# An antibody Fv against a staphylococcal DUF3846 protein

We began with an antibody Fv lying across the strands of its target, a DUF3846 domain-containing protein from Staphylococcus. Every structure and binding change here was predicted by a computational model, and none was measured.

The target: MRTFYMYSEKTQSLTTINAHETVDTLKLFYQIIGCNIVEMVYLDHGITIVVDEEGLLKNPIDINVIKEKKTNQTMQMTGNMIFIAIDEYGQTVGLNEKQMKYIEKELEIVTIPISLLT

The starting design: VH: QVQLQQSGTELMRPGASVKISCKAFGYIVLVYRINWMKQRPGQGLDWIGYINYLFGDGTNNRKFKGKATLTVDRSSSTAYMELSSLTSEDSAVYYCARAGRNSDIYDYWGQGTLVTVSA VL: DIVLTQSPTYLAVSLGQRATISCRASESYSYGSWKQMHWYQQKPGQPPKLLIYRATNLLSGIPARFSGSGSRTDFTLTINPVETDDVATYYCQQYETRHTTFGSGTKLEIK

Predicted structure:
Amino acid sequence: MRTFYMYSEKTQSLTTINAHETVDTLKLFYQIIGCNIVEMVYLDHGITIVVDEEGLLKNPIDINVIKEKKTNQTMQMTGNMIFIAIDEYGQTVGLNEKQMKYIEKELEIVTIPISLLT
Amino acid sequence: QVQLQQSGTELMRPGASVKISCKAFGYIVLVYRINWMKQRPGQGLDWIGYINYLFGDGTNNRKFKGKATLTVDRSSSTAYMELSSLTSEDSAVYYCARAGRNSDIYDYWGQGTLVTVSA
Amino acid sequence: DIVLTQSPTYLAVSLGQRATISCRASESYSYGSWKQMHWYQQKPGQPPKLLIYRATNLLSGIPARFSGSGSRTDFTLTINPVETDDVATYYCQQYETRHTTFGSGTKLEIK
């Protein structure tokens, strides 16, 4: 059983996803994010964010801002986000306890209307 | 389509400051960062730093702390780099490059800005 | 900081043969740095041009004779067969912990 976190743009909250080892993760990501192609965004600590590669082309009204608390550095994404881990061979694996703690305690995630930024 | 257009050649004296620009065309800058690189004649590439277009936060290479200041003007989709206290060691071509959400893949580069510092 | 060491510094290859360029990272961090190793081609007077991203992914529009491989600290760019248009300097690049490093460069020539 692999554990992922999902940030829902709509609810603006993290939720847990559990996927059996036999699940086709790419199809799962397409379904949860609502897209046909994903982009992987690599963070520290072996954590990867999966997002819609074409999210900006779909006329989004909101943008997710992710801030790392220790550095105050930010990054921006559109749409639902899935937090996964990648092993040393590039295979998708579930988040471990340290990675889950890092996401919960060291990342601040907010969703902002794009109209406020333009 | 996607284009980064840099300001022109700068001929400078030692001790002066110079500000060069990088204007973005053909894409929405909200989820991208602008990186700056230095390349001396016949040499490799040194990463200077990046700036987050949306909020103006970023990170500089420790090597360029106090030398390079990165800023953005969101309304004009233009990034700037200011080099201070110029010396001959600052004579180089400077590139801006777009990084995707990974901040590490530079798929589009500006044409480069030559800065020459001479007495 | 990670240091990227490319070898050889200069590479002379006959037309139609295989060129192999190595890039070695001084350390490997928590999730395997091979995922963030990228390769660029640069010709005189031009900005670098992205060839391969994330070690193995060929950018659209780049000829199939370019390929990348490697993991952890050891990465390879392969050009097979080498053509005259491939005369250039090649750089590897890695991102780690909000810091970007470029390799020392490999100049490819036709012998």

Numbering runs sequentially along each chain. Binder residues carry VH or VL, and unmarked residues are the target's. CDR-H2 hydrogen-bonded along Q73, T74 and Q76, CDR-H3 reached the strand from E39 to Y42, and CDR-L1 lay against Y42 and nearby loops. Each variant was made from, and compared with, the best design so far, which we'll call the baseline.

## The CDR1 loops and CDR-H3

First came I to M at VH position 34 with Y to G at VL position 31. The predicted effect on binding: unfavorable. VH I34 had made no lasting contact, while VL Y31 had rested on H45 and G46. Glycine removed that ring and may have loosened the loop, but the variant could not be placed reliably, and neither substitution was isolated.

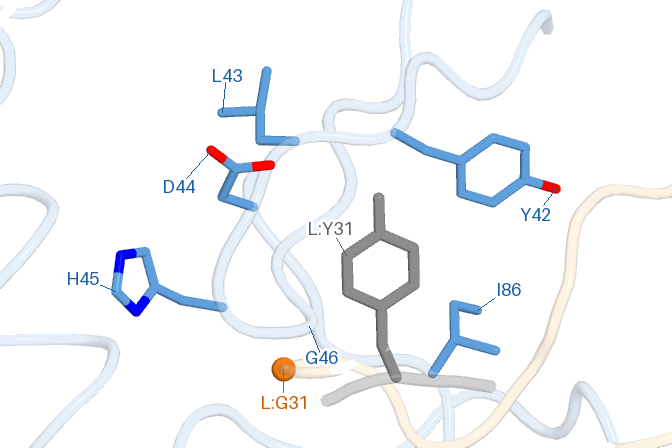
Y to G at VL position 31, overlaid on the baseline pose near H45 and G46, with the old side chain gray, the new one orange and target residues blue. In every panel, a dashed line is a polar contact in that particular model; some don't hold up in repeat predictions, and the text doesn't count them.

Put simply, L to T at VH position 30 with N to W at VH position 102 was predicted to make the binder stick much less tightly. VH L30 had only grazed I63 and Q76, but VH N102 had hydrogen-bonded to the backbone of M40 and Y42 and leaned on V41. No trustworthy pose emerged. Perhaps a bulky indole could not replace a small amide against that strand.

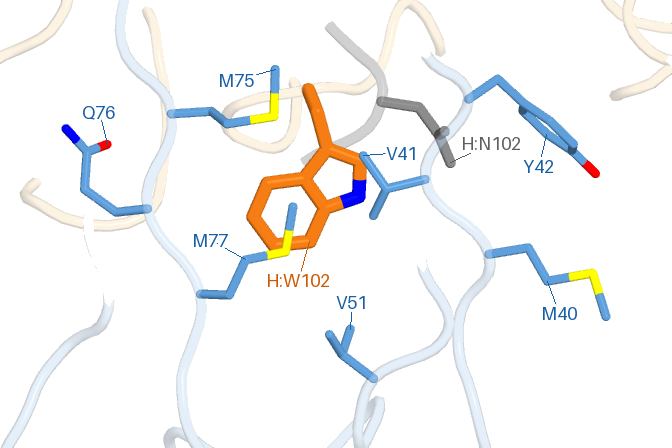
N to W at VH position 102, overlaid on the baseline pose beside M40, V41 and Y42.

R to S at VH position 101 appeared inconsequential for predicted binding. Arginine had formed a salt bridge with E39 and hydrogen bonds to the backbone of D52 and E53. Serine bonded to Q76 instead, and VH N102 let go of M40. The salt bridge seemed dispensable, possibly because the new bonding compensated. We kept arginine.

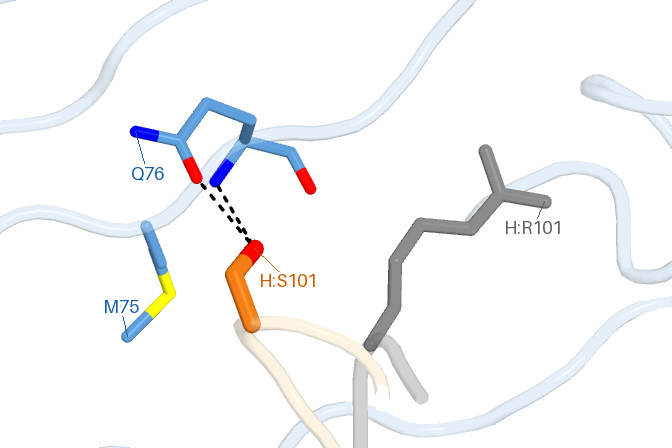
R to S at VH position 101 near M75 and Q76, with the old binder overlaid on the new pose.

I to V at VH position 28, in the model: essentially no effect. Isoleucine had only brushed L56, and the shorter valine fell out of reach, suggesting a peripheral position. Some CDR-H3 contact with E39 and M40 also faded, and the baseline stayed.

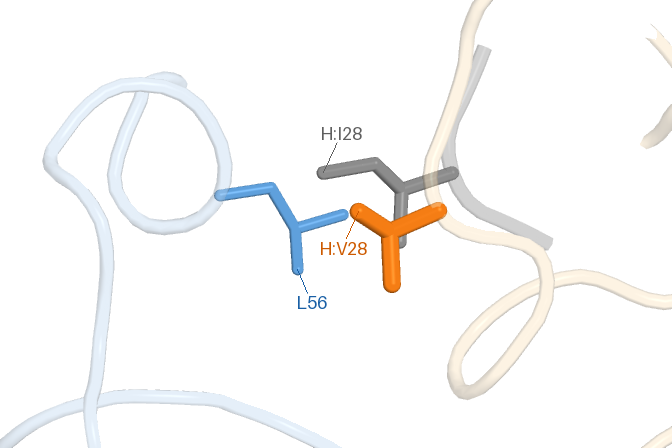
I to V at VH position 28, beside L56.

## Along the target's strands

D to L at VH position 57 with R to M at VL position 54 was predicted to loosen binding greatly. VH D57 had hydrogen-bonded to T74, including its backbone, and VL R54 to the backbone of M40. Neither greasy replacement could supply such bonds, which may explain why the model found no convincing arrangement.

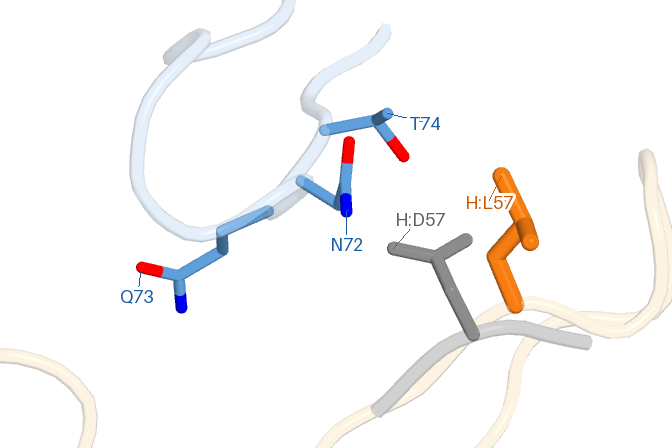
D to L at VH position 57, beside N72, Q73 and T74.

F to P at VH position 55 appeared strongly detrimental to modelled binding. The phenyl ring had covered V65 and T74, and without it the pose was uncertain. Proline both removes that surface and constrains the backbone, so it may have distorted CDR-H2.

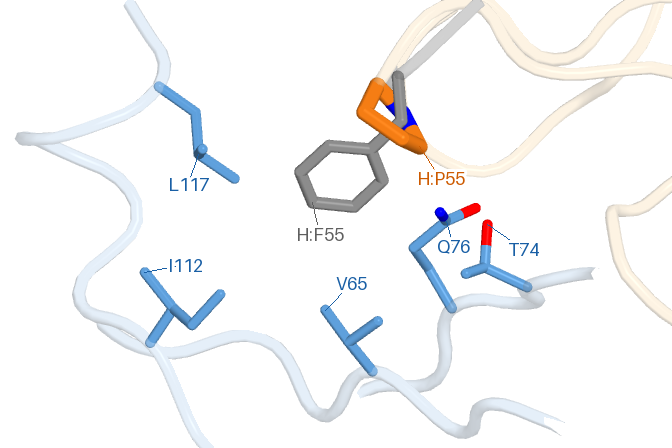
F to P at VH position 55, overlaid on the baseline pose near V65 and T74.

R to V at VH position 101 with K to L at VL position 35, as predicted: unfavorable. Valine traded the E39 salt bridge for packing on Q76, while VL position 35 made no stable contact either way. The Fv shifted, gaining a salt bridge from VL R54 to E53 but losing bonds from VH Y50 to Q73 and VH N102 to M40. Since serine had been tolerated, losing arginine was probably not the whole explanation.

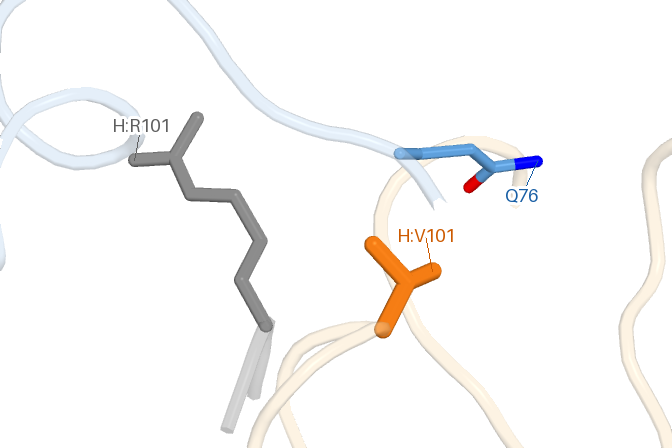
R to V at VH position 101 near Q76, with the old binder overlaid on the new pose.

Put simply, D to S at VH position 57 was expected to make the binder hold far less tightly. The aspartate's bonds to T74 gave way to an unresolved pose. This substitution came alone, so being polar was apparently not enough: the site seemed to need the carboxylate's reach, shape or charge.

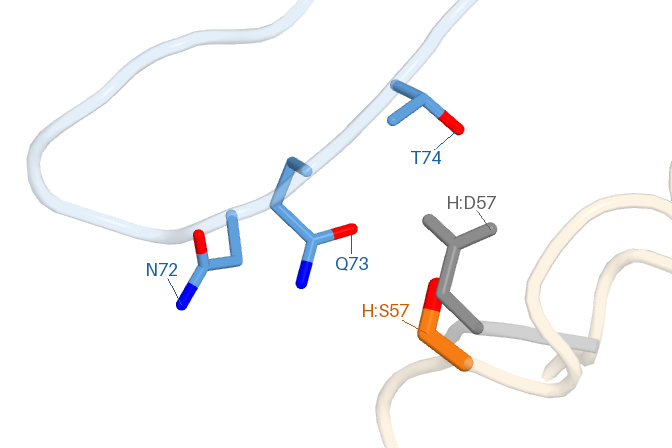
D to S at VH position 57, beside Q73 and T74.

N to M at VH position 102 with W to A at VL position 34 appeared very harmful to predicted binding. Methionine lacked the amide that had bonded to M40 and Y42, and alanine lacked the ring that had lain on Y89 and G90. The complex could not be modelled with confidence, and either loss could have been responsible.

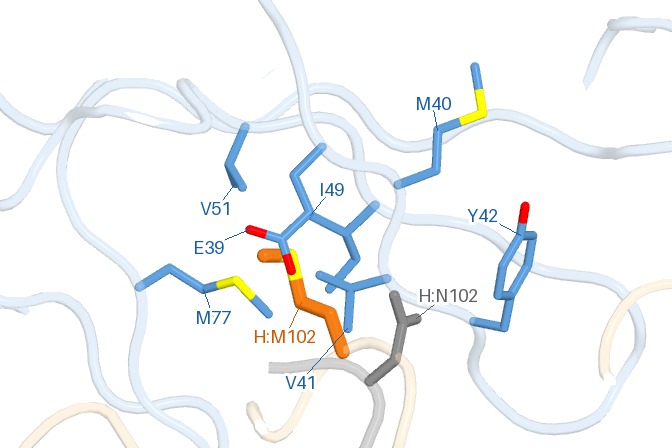
N to M at VH position 102, overlaid on the baseline pose beside M40, V41 and Y42.

## Y42 and the patch around L56

Q to R at VL position 36, by prediction: favorable, and this became the baseline. Both side chains lay against Y42, but arginine's positive charge may suit an aromatic ring on a surface with acidic neighbors. Elsewhere, VH R101 gained packing on M77, and VL Y31 on I86 and D87.

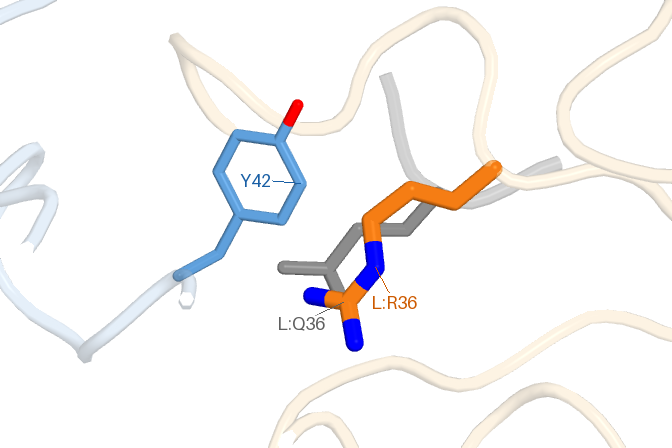
Q to R at VL position 36, against Y42.

V to M at VH position 31 with T to N at VL position 97 was predicted to tighten binding, and both were carried forward. Valine had touched L56 and Q76; the longer, flexible methionine also reached I63 and M77. The asparagine just skimmed D44, where threonine had made no regular contact. VH Y32 settled onto L56, VH L54 took over V65 from VH F55, and VL Y31 left I86 and D87. Fuller hydrophobic packing is a plausible reason, though the substitutions were not separated.

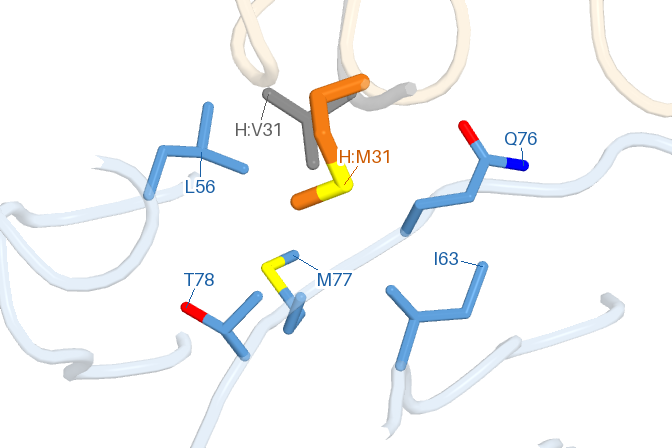
V to M at VH position 31, among L56, I63, Q76 and M77.

L to F at VH position 30 appeared to leave modelled binding about the same. Phenylalanine kept leucine's contact with L117 and added I63, but VH Y32 lost L56, and V65 passed back to VH F55. The extra bulk seemed merely to redistribute packing, and leucine stayed.

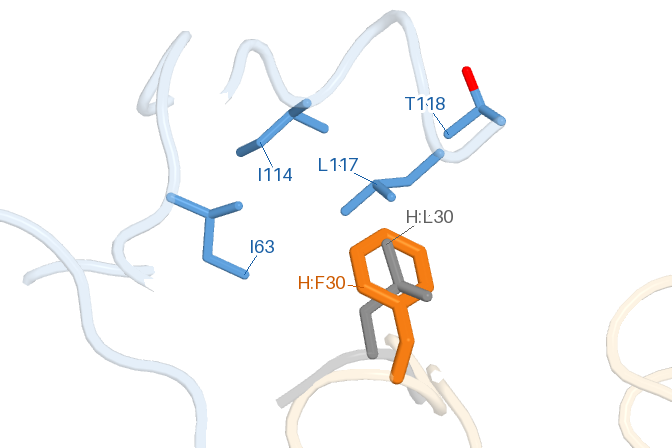
L to F at VH position 30, near I63 and L117.

## CDR-H2 and the surrounding loops

F to L at VH position 55, in the model: unfavorable. Phenylalanine had pressed against T74, whereas leucine hardly reached it. Together with the proline result, this suggested that a broad ring served this position better.

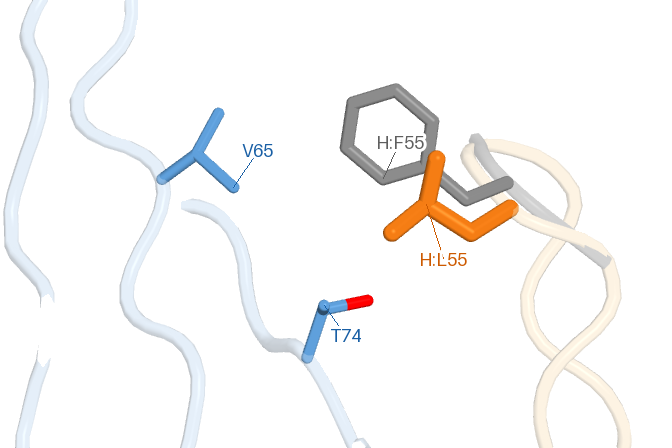
F to L at VH position 55, near V65 and T74.

Next came three VH substitutions: Y to L at position 50, L to M at 54 and G to H at 58. Put simply, they were predicted to make the binder stick less tightly. VH L50 lost the tyrosine's hydrogen bond to Q73, and VH M54 kept Q76 and L117 but lost V65. VH H58 preserved the backbone bond to Q73, and VH R74 regained a bond to the L117 backbone. The losses may have mattered more, but we could not apportion them.

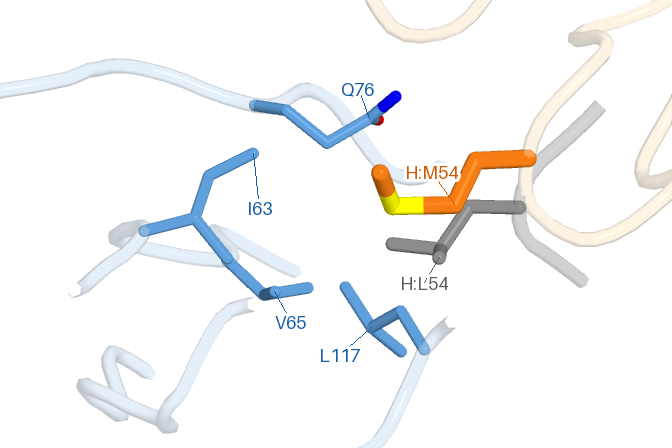
L to M at VH position 54, near V65, Q76 and L117.

L to I at VH position 30, S to N at VH position 103 and Y to P at VL position 31 together appeared beneficial to predicted binding, giving a new baseline. VH I30 stayed on L117 and added a hydrogen bond from its backbone to Q76. VH position 103 remained without a persistent contact. VL P31 nestled against D87 and E88, where tyrosine had only grazed G46 and E88, although VL W34 lost G90. Proline may have steadied CDR-L1, but no substitution earned the credit alone.

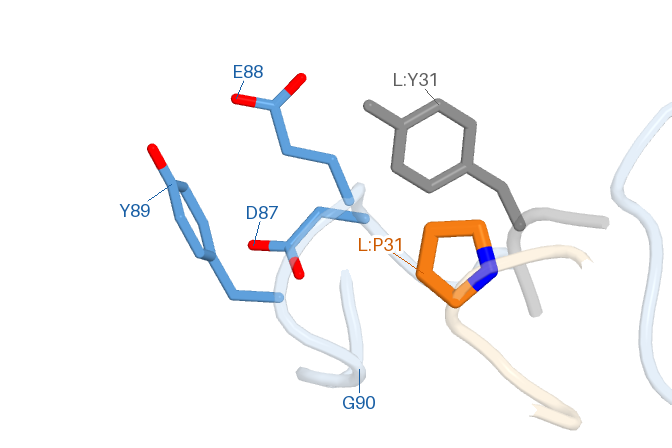
Y to P at VL position 31 near D87 and E88, with the old binder overlaid on the new pose.

N to H at VH position 102, with K to M at VL position 35 and R to Y at VL position 98, as predicted: strongly unfavorable. Histidine still touched V41 but lost asparagine's bonds to the M40 and Y42 backbone. VL M35 gained contact with Y42, and VL Y98 stayed on Q73 while bonding to E68. Those additions apparently could not offset the lost strand bonds, although other causes remained possible.

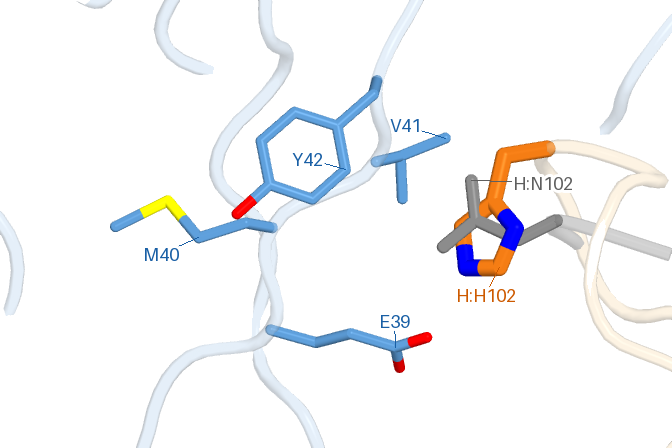
N to H at VH position 102, beside M40, V41 and Y42.

## The whole interface

The best design carried VH I30, M31 and N103 with VL P31, R36 and N97. It was predicted to bind far better than the start, with a confidently modelled interface.

Its sequence: VH: QVQLQQSGTELMRPGASVKISCKAFGYIVIMYRINWMKQRPGQGLDWIGYINYLFGDGTNNRKFKGKATLTVDRSSSTAYMELSSLTSEDSAVYYCARAGRNNDIYDYWGQGTLVTVSA VL: DIVLTQSPTYLAVSLGQRATISCRASESYSPGSWKRMHWYQQKPGQPPKLLIYRATNLLSGIPARFSGSGSRTDFTLTINPVETDDVATYYCQQYENRHTTFGSGTKLEIK

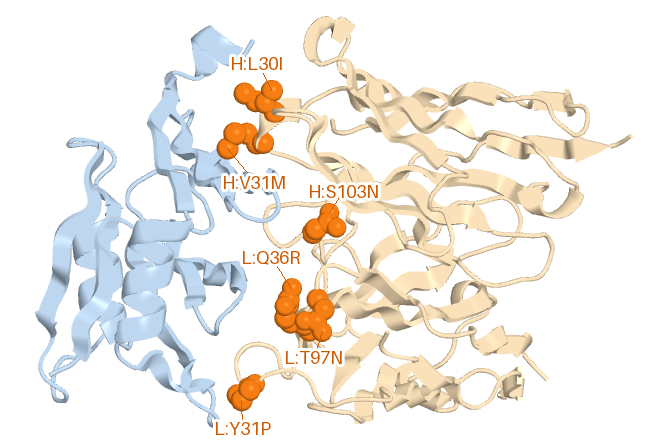
The final complex, with the target pale blue, the binder pale orange and side chains that differ from the start as orange spheres.

The predictions favored precise hydrogen bonding to two target strands. Along Q73 to Q76, that meant aspartate at VH 57, supported by VH R33, Y50 and N52. Against the M40 and Y42 backbone, it meant asparagine at VH 102, though its replacements were only tested alongside other substitutions.

Around those anchors, the predictions favored hydrophobic side chains at VH 30, 31 and 54 over L56, I63, V65 and L117, phenylalanine at VH 55, and arginine at VL 36 against Y42. Proline at VL 31 suited the D87–E88 edge as part of a combination, while VH 28 and 101 each tolerated a smaller residue. They argued against shortening VH D57, replacing VH F55 with leucine or proline, and trading the strand-binding polar groups for bulk or grease.